# A nanobody against an EF-Tu-like domain

A lysine stood out at this site, its long, charged side chain lying on a strand beside a patch of methionine and valines. It belonged to the target, a translation elongation factor EFTu-like domain-containing protein from Candidatus Kerfeldbacteria.

Target sequence: MGIQGGNLEDFRGKVIKVFNHIRCVGIEVKKGTLNKGDILMFVKDGSLSLRNPKVYKYTQRIDSIEIDHQPVDKVEKRQRCGVKINIPIPGTLPPNGAVVTRVPAG

Starting nanobody: QVQLQESGGGLVQAGGSLRLSCAASGSISRIHYAGWYRQAPGKQREFVAISVGSYELYAGSVKGRFTISRDNAKNTVYLQMNSLEPEDTAVYYCNVHIGLKDYWGQGTQVTVSA

The predicted pose of the binder on its target:
Amino acid sequence: MGIQGGNLEDFRGKVIKVFNHIRCVGIEVKKGTLNKGDILMFVKDGSLSLRNPKVYKYTQRIDSIEIDHQPVDKVEKRQRCGVKINIPIPGTLPPNGAVVTRVPAG
Amino acid sequence: QVQLQESGGGLVQAGGSLRLSCAASGSISRIHYAGWYRQAPGKQREFVAISVGSYELYAGSVKGRFTISRDNAKNTVYLQMNSLEPEDTAVYYCNVHIGLKDYWGQGTQVTVSA
């Protein structure tokens, strides 16, 4: 399980579902691949508020990934997966439509 | 530790341009998330432009006039502001994430006179 540099640069995903009761979100991979151990940043614009637009931002290492309730190590383009979010209740999970990017390893 | 140095603010006539800079020092890691925010007197802070990975987002009021960009070699983020209007008058704040840490600048005043 080595760290890969060049081909991981250009990941993009989108949050497509929020599972509040189990503190997970569903992510569709739009570009590149998602790998177990990646650090992801979730960003959603606050354009819905006319007077106080706020940006949602949250970053987390992803230690487990599931497809159809089965653990996987990797998610390819066009696939959908579930990931656990470590924000305690009552904190807000990444919302539907959030853009997902990979934070580069240092 | 990381320090942010904002610059480029000032007084400009309507229709003019300014370029804001936000230089991060004290880190060997690249900026992943960069955002510019502004706060006008009597208003709440609002986002202006965001760059994260290859994704860019602009507030509707500045789209087409402002451009966020980066120079990764200098760990510096820019906001090019063209066709400035008096309504753009505000204190502008740089916000960056490097790794897992969030950093804010102290703000720079932009004043656009009619």

All structures and outcomes here were computed, and none was confirmed by experiment. Numbering runs sequentially along each chain, with no antibody scheme.

## CDR3 and CDR1 at the edges of the site

The D102R variant was predicted to engage the target about as strongly as the starting design. The binder's D102, in CDR3, had formed a salt bridge with that lysine, the target's K57, whereas arginine made no lasting contact. The bridge therefore seemed dispensable, and the starting design stayed in place.

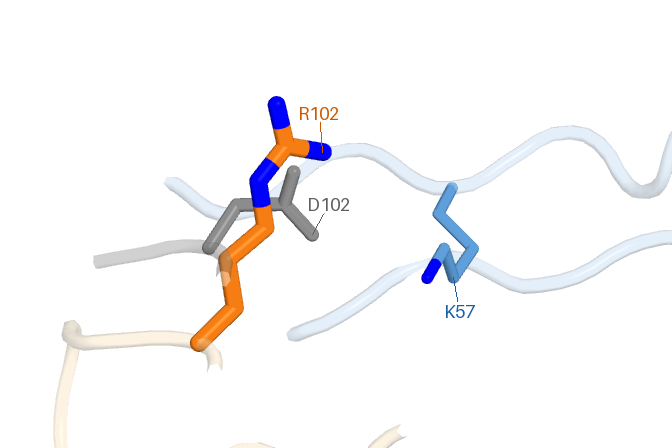
D102R beside the target's K57, with the old side chain in gray, the new one in orange and target residues in blue. In every panel, a dashed line is a polar contact in that particular model; the text goes by what most predictions agree on, which may be fewer bonds.

R30S, in CDR1, also left predicted affinity about level and was not kept. The arginine had only grazed the target's P104, and serine found no steady partner. The binder's H97 stopped packing against the target's K57, at no evident cost.

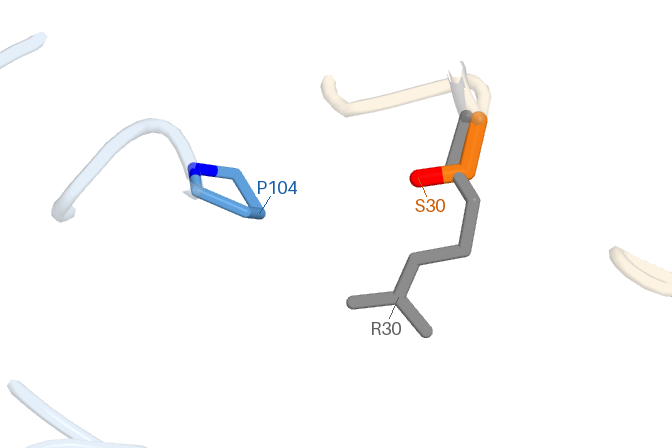
R30S near the target's P104.

## The hydrophobic patch

For the modelled complex, V52S was a strongly affinity-reducing change. This CDR2 valine had rested against the target's V43 and T101, and with serine no reliable binding arrangement emerged. A smaller, polar side chain probably could not cover that largely nonpolar surface.

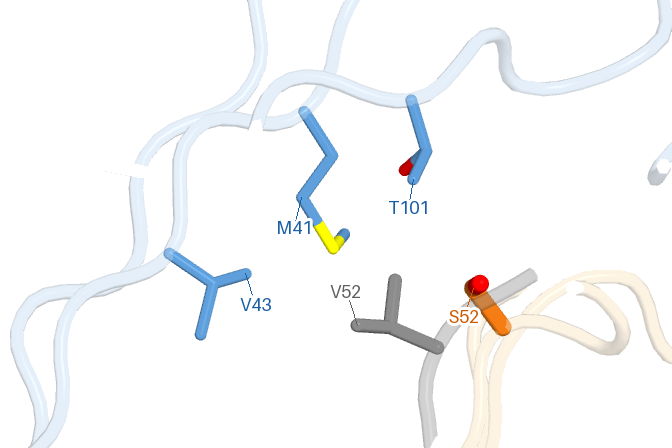
V52S with the target's M41, V43 and T101.

Y33H was predicted to weaken binding. The CDR1 tyrosine had lain across the target's M41, V43 and K57, while the histidine variant could not be placed with confidence. Its smaller, more polar ring was presumably a poorer match for these greasy side chains and the lysine's hydrocarbon stem.

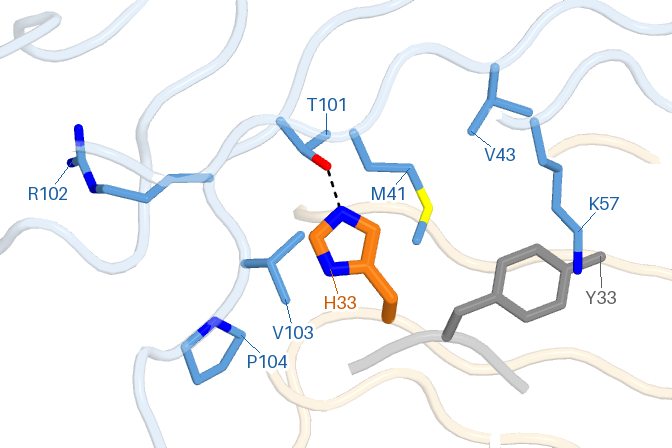
Y33H with the target's M41, V43, K57 and the stretch from T101 to P104.

## CDR2 around the target's D45

The computed effect of L57G on affinity was large and beneficial. The binder's CDR2 leucine had pressed against the target's D45, which glycine hardly reached. Its neighbours gained, however: the binder's Y55 hydrogen-bonded to D45, I50 packed against it, and F47 met the target's G46. Removing the side chain apparently let them settle closer. This became the best design so far, and later variants carried G57.

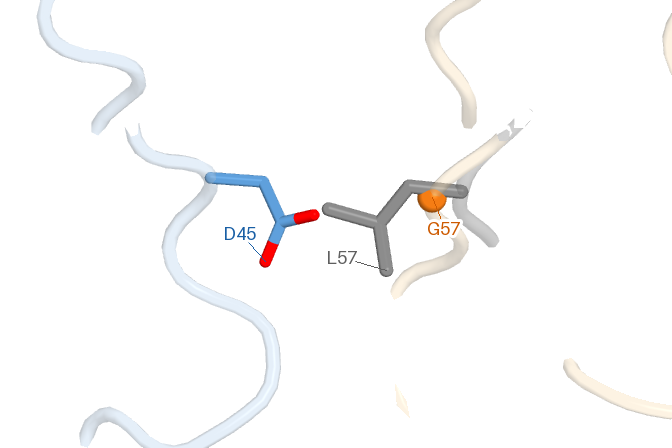
L57G beside the target's D45.

In this binder, Y55K sharply reduced predicted binding. The tyrosine had packed on the target's V99 and D45 and hydrogen-bonded to the latter. Lysine still touched V99 but gave up D45 and lay against the target's R12. The lost bond and the adjacent positive charges probably both hurt, despite new packing between the binder's H32 and the target's T101.

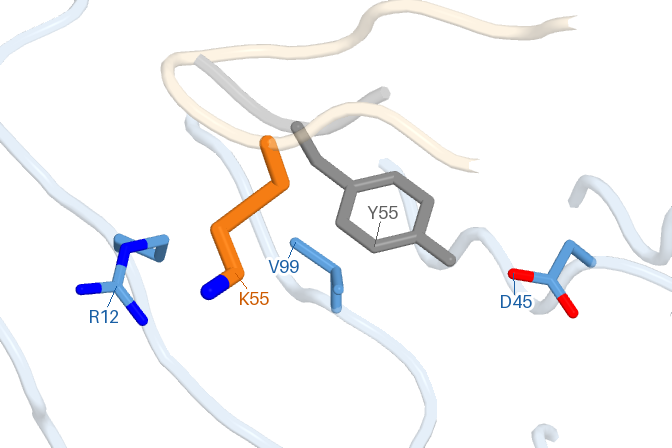
Y55K with the target's R12, D45 and V99.

The Y58N variant was expected to bind about as strongly as the best design so far. Tyrosine and asparagine alike only brushed the target's S47, suggesting a peripheral CDR2 position. The binder's F47 gained contact with the target's P53, but the change was not adopted.

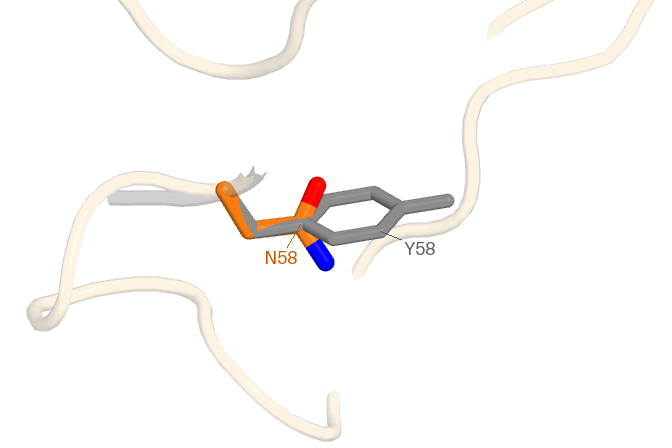
Y58N, with no target residue close enough to be drawn.

I50V brought a loss of predicted affinity. The CDR2 isoleucine had packed against the target's D45 and V55, whereas valine, one carbon shorter, only skimmed V43 and D45. The extra reach seemed necessary to fill this space.

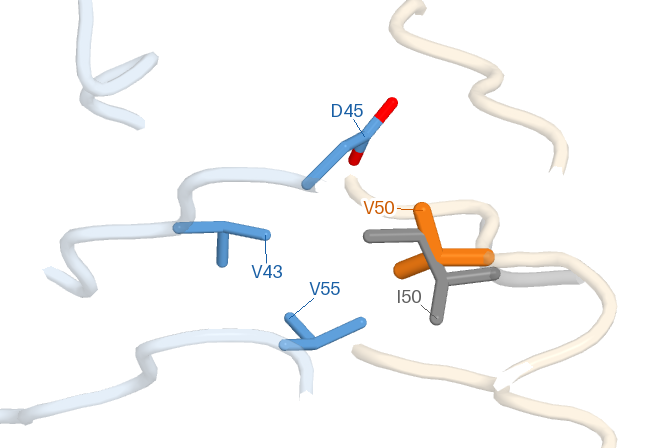
I50V with the target's V43, D45 and V55.

## Around the target's M41 and K57

Y33D was a severely affinity-reducing change in the model. The ring that had covered the target's M41, V43 and K57 was gone, and no dependable pose remained. Aspartate might in principle pair with the lysine, but taken with the histidine result, this suggested a need for broad nonpolar cover.

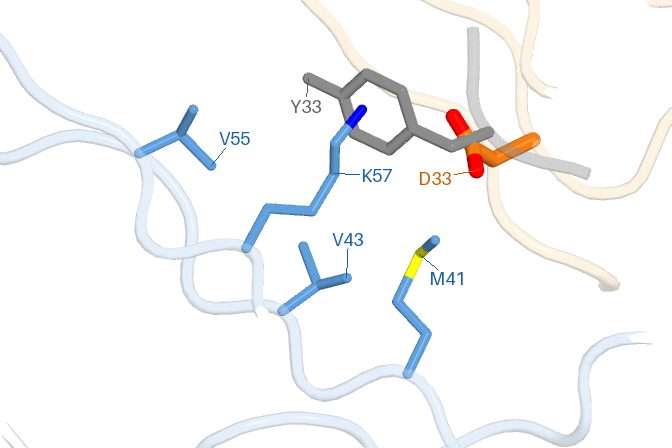
Y33D with the target's M41, V43, V55 and K57.

H97W was predicted to weaken binding greatly. The CDR3 histidine had packed on the target's M41 and K57 and hydrogen-bonded to the lysine. Tryptophan kept the packing without the bond. Its ring cannot accept a hydrogen bond as histidine's can, and its bulk may also have fitted poorly.

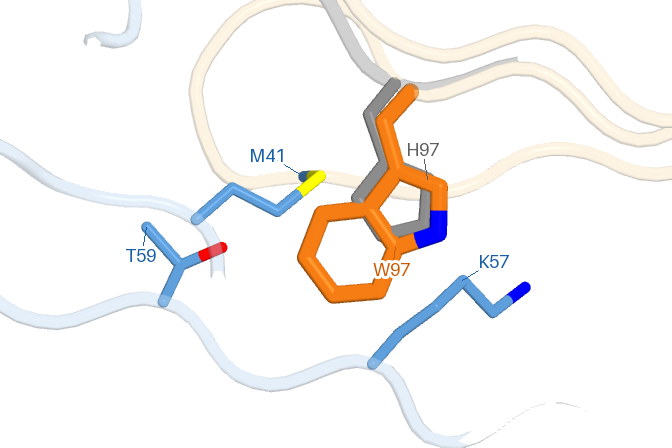
H97W with the target's M41, K57 and T59.

## Along the CDR2 loop

The computed effect of G57Y was strongly detrimental. Where glycine had barely met the target's D45, tyrosine packed on both D45 and V99. The binder's Y55 picked up the target's T101 but lost its hydrogen bond to D45, and I50 lost its packing there. Like the original leucine, the ring seemed to obstruct more useful contacts.

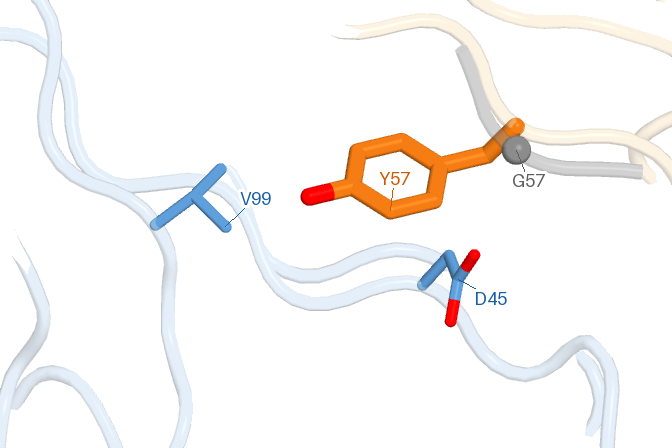
G57Y with the target's D45 and V99.

In this binder, V52N greatly reduced expected binding. Valine's fit against the target's V43 and T101 gave way to a complex that could not be modelled with confidence. Asparagine is nearer valine in size than serine is, so polarity looked like the shared problem.

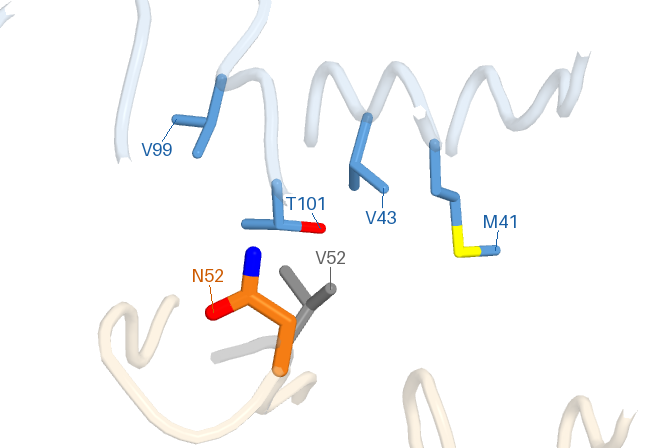
V52N laid onto the earlier design's pose, with the target's M41, V43, V99 and T101.

## Glycines in CDR3 and CDR2

The G99A variant was predicted to engage the target less strongly than the best design so far. The CDR3 glycine had lightly touched the target's V103. Alanine made no steady contact, and the binder's H97 lost its hydrogen bond to the target's K57. These small differences did not fully explain the result, though the loop may have needed glycine's backbone freedom.

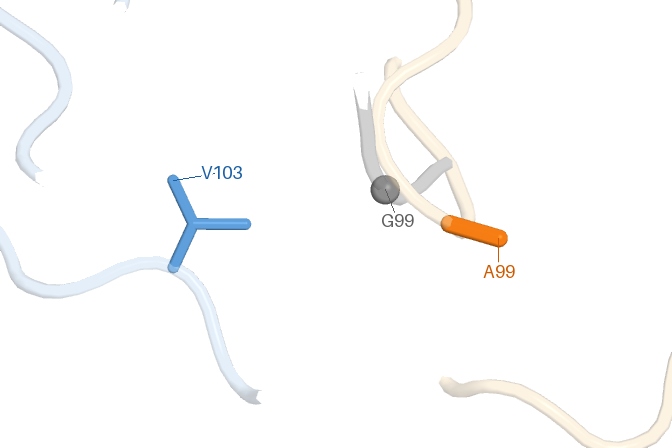
G99A near the target's V103.

G53Q gave roughly the same predicted affinity and was not retained. The CDR2 glycine had just grazed the target's T101. Glutamine packed against it and hydrogen-bonded to the target's R12 and the backbone of E9 and F11. The binder's R30 also gained a salt bridge to E9, and its L100 packed on the target's I39, while H97 lost its bond to K57. Exposed polar contacts often barely repay the water they displace, which may be why the additions brought no net gain.

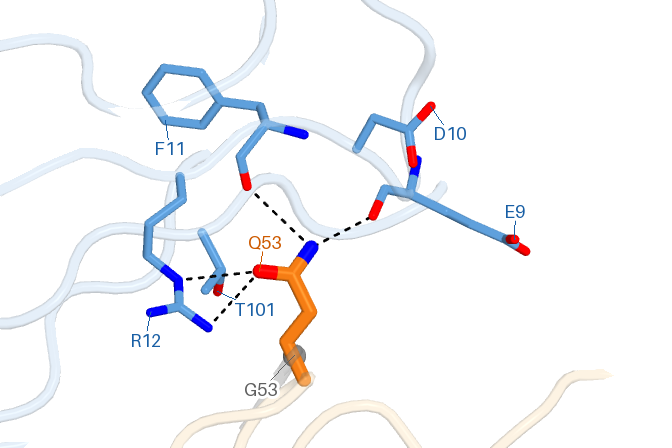
G53Q with the target's E9, D10, F11, R12 and T101.

## Facing the target's V43 and D45

For the modelled complex, Y33F was an affinity-enhancing change. Phenylalanine covered the target's M41, V43 and K57 just as tyrosine had. Elsewhere, the binder's L100 gained packing on the target's I39, and F47 lost the target's G46. The tyrosine hydroxyl had shown no hydrogen bond to the target, so removing it plausibly made the ring easier to bury. F33 joined G57 in the best design so far.

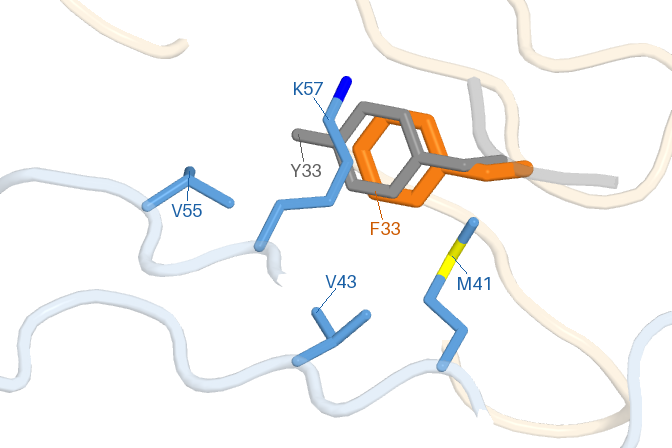
Y33F with the target's M41, V43, V55 and K57.

G57R was predicted to weaken binding greatly. Unlike glycine, arginine packed on the target's D45 and formed a salt bridge with it, but the binder's Y55 no longer packed there. Even a complementary charge apparently could not make up for the crowding.

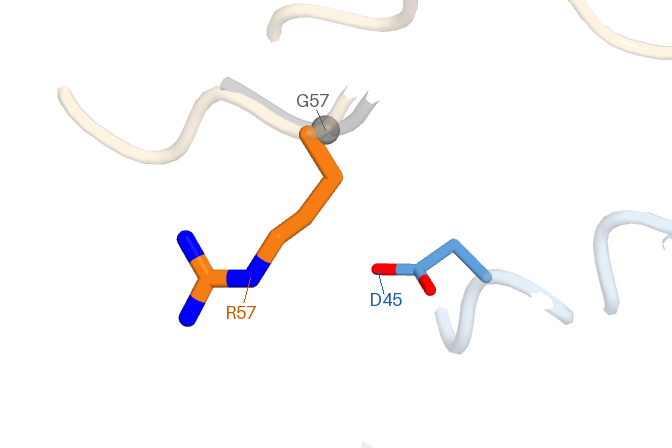
G57R beside the target's D45.

## What the target wants

The best design overall carried L57G and Y33F. It was predicted to bind far better than the starting nanobody, with a confidently modelled interface.

Final nanobody: QVQLQESGGGLVQAGGSLRLSCAASGSISRIHFAGWYRQAPGKQREFVAISVGSYEGYAGSVKGRFTISRDNAKNTVYLQMNSLEPEDTAVYYCNVHIGLKDYWGQGTQVTVSA

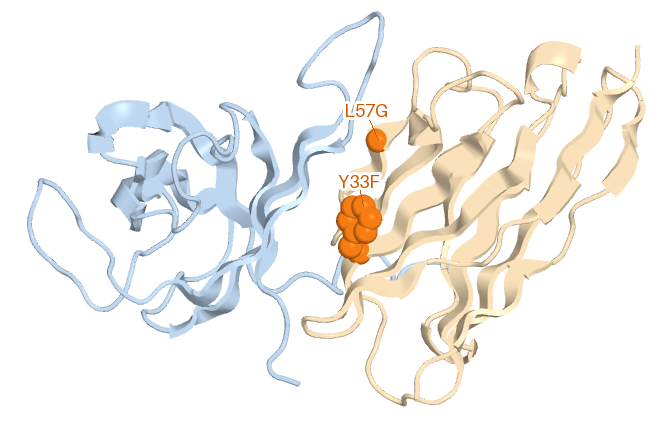
The final complex, with the target in pale blue, the binder in pale orange and the side chains that differ from the start as orange spheres.

The predictions favored nonpolar cover for the target's strands: phenylalanine at binder position 33 over M41, V43 and K57, valine at 52 against V43 and T101, and isoleucine at 50 reaching V55. Polar replacements at 33 or 52 fared badly, as did shortening 50.

Around the target's D45, they favored tyrosine at binder position 55 and glycine at 57, where leucine, tyrosine and arginine all seemed to get in the way. In CDR3, histidine was preferred to tryptophan at 97, and glycine to alanine at 99. The binder's H32, Y37, F47, S54, N95 and L100 also contacted the target but were never varied, while positions 30, 53, 58 and 102 each tolerated the change tried.

Overall, the predictions favored a close nonpolar fit over added polar contacts, with no bulky side chain at binder position 57 and no positive charge at 55 beside the target's R12.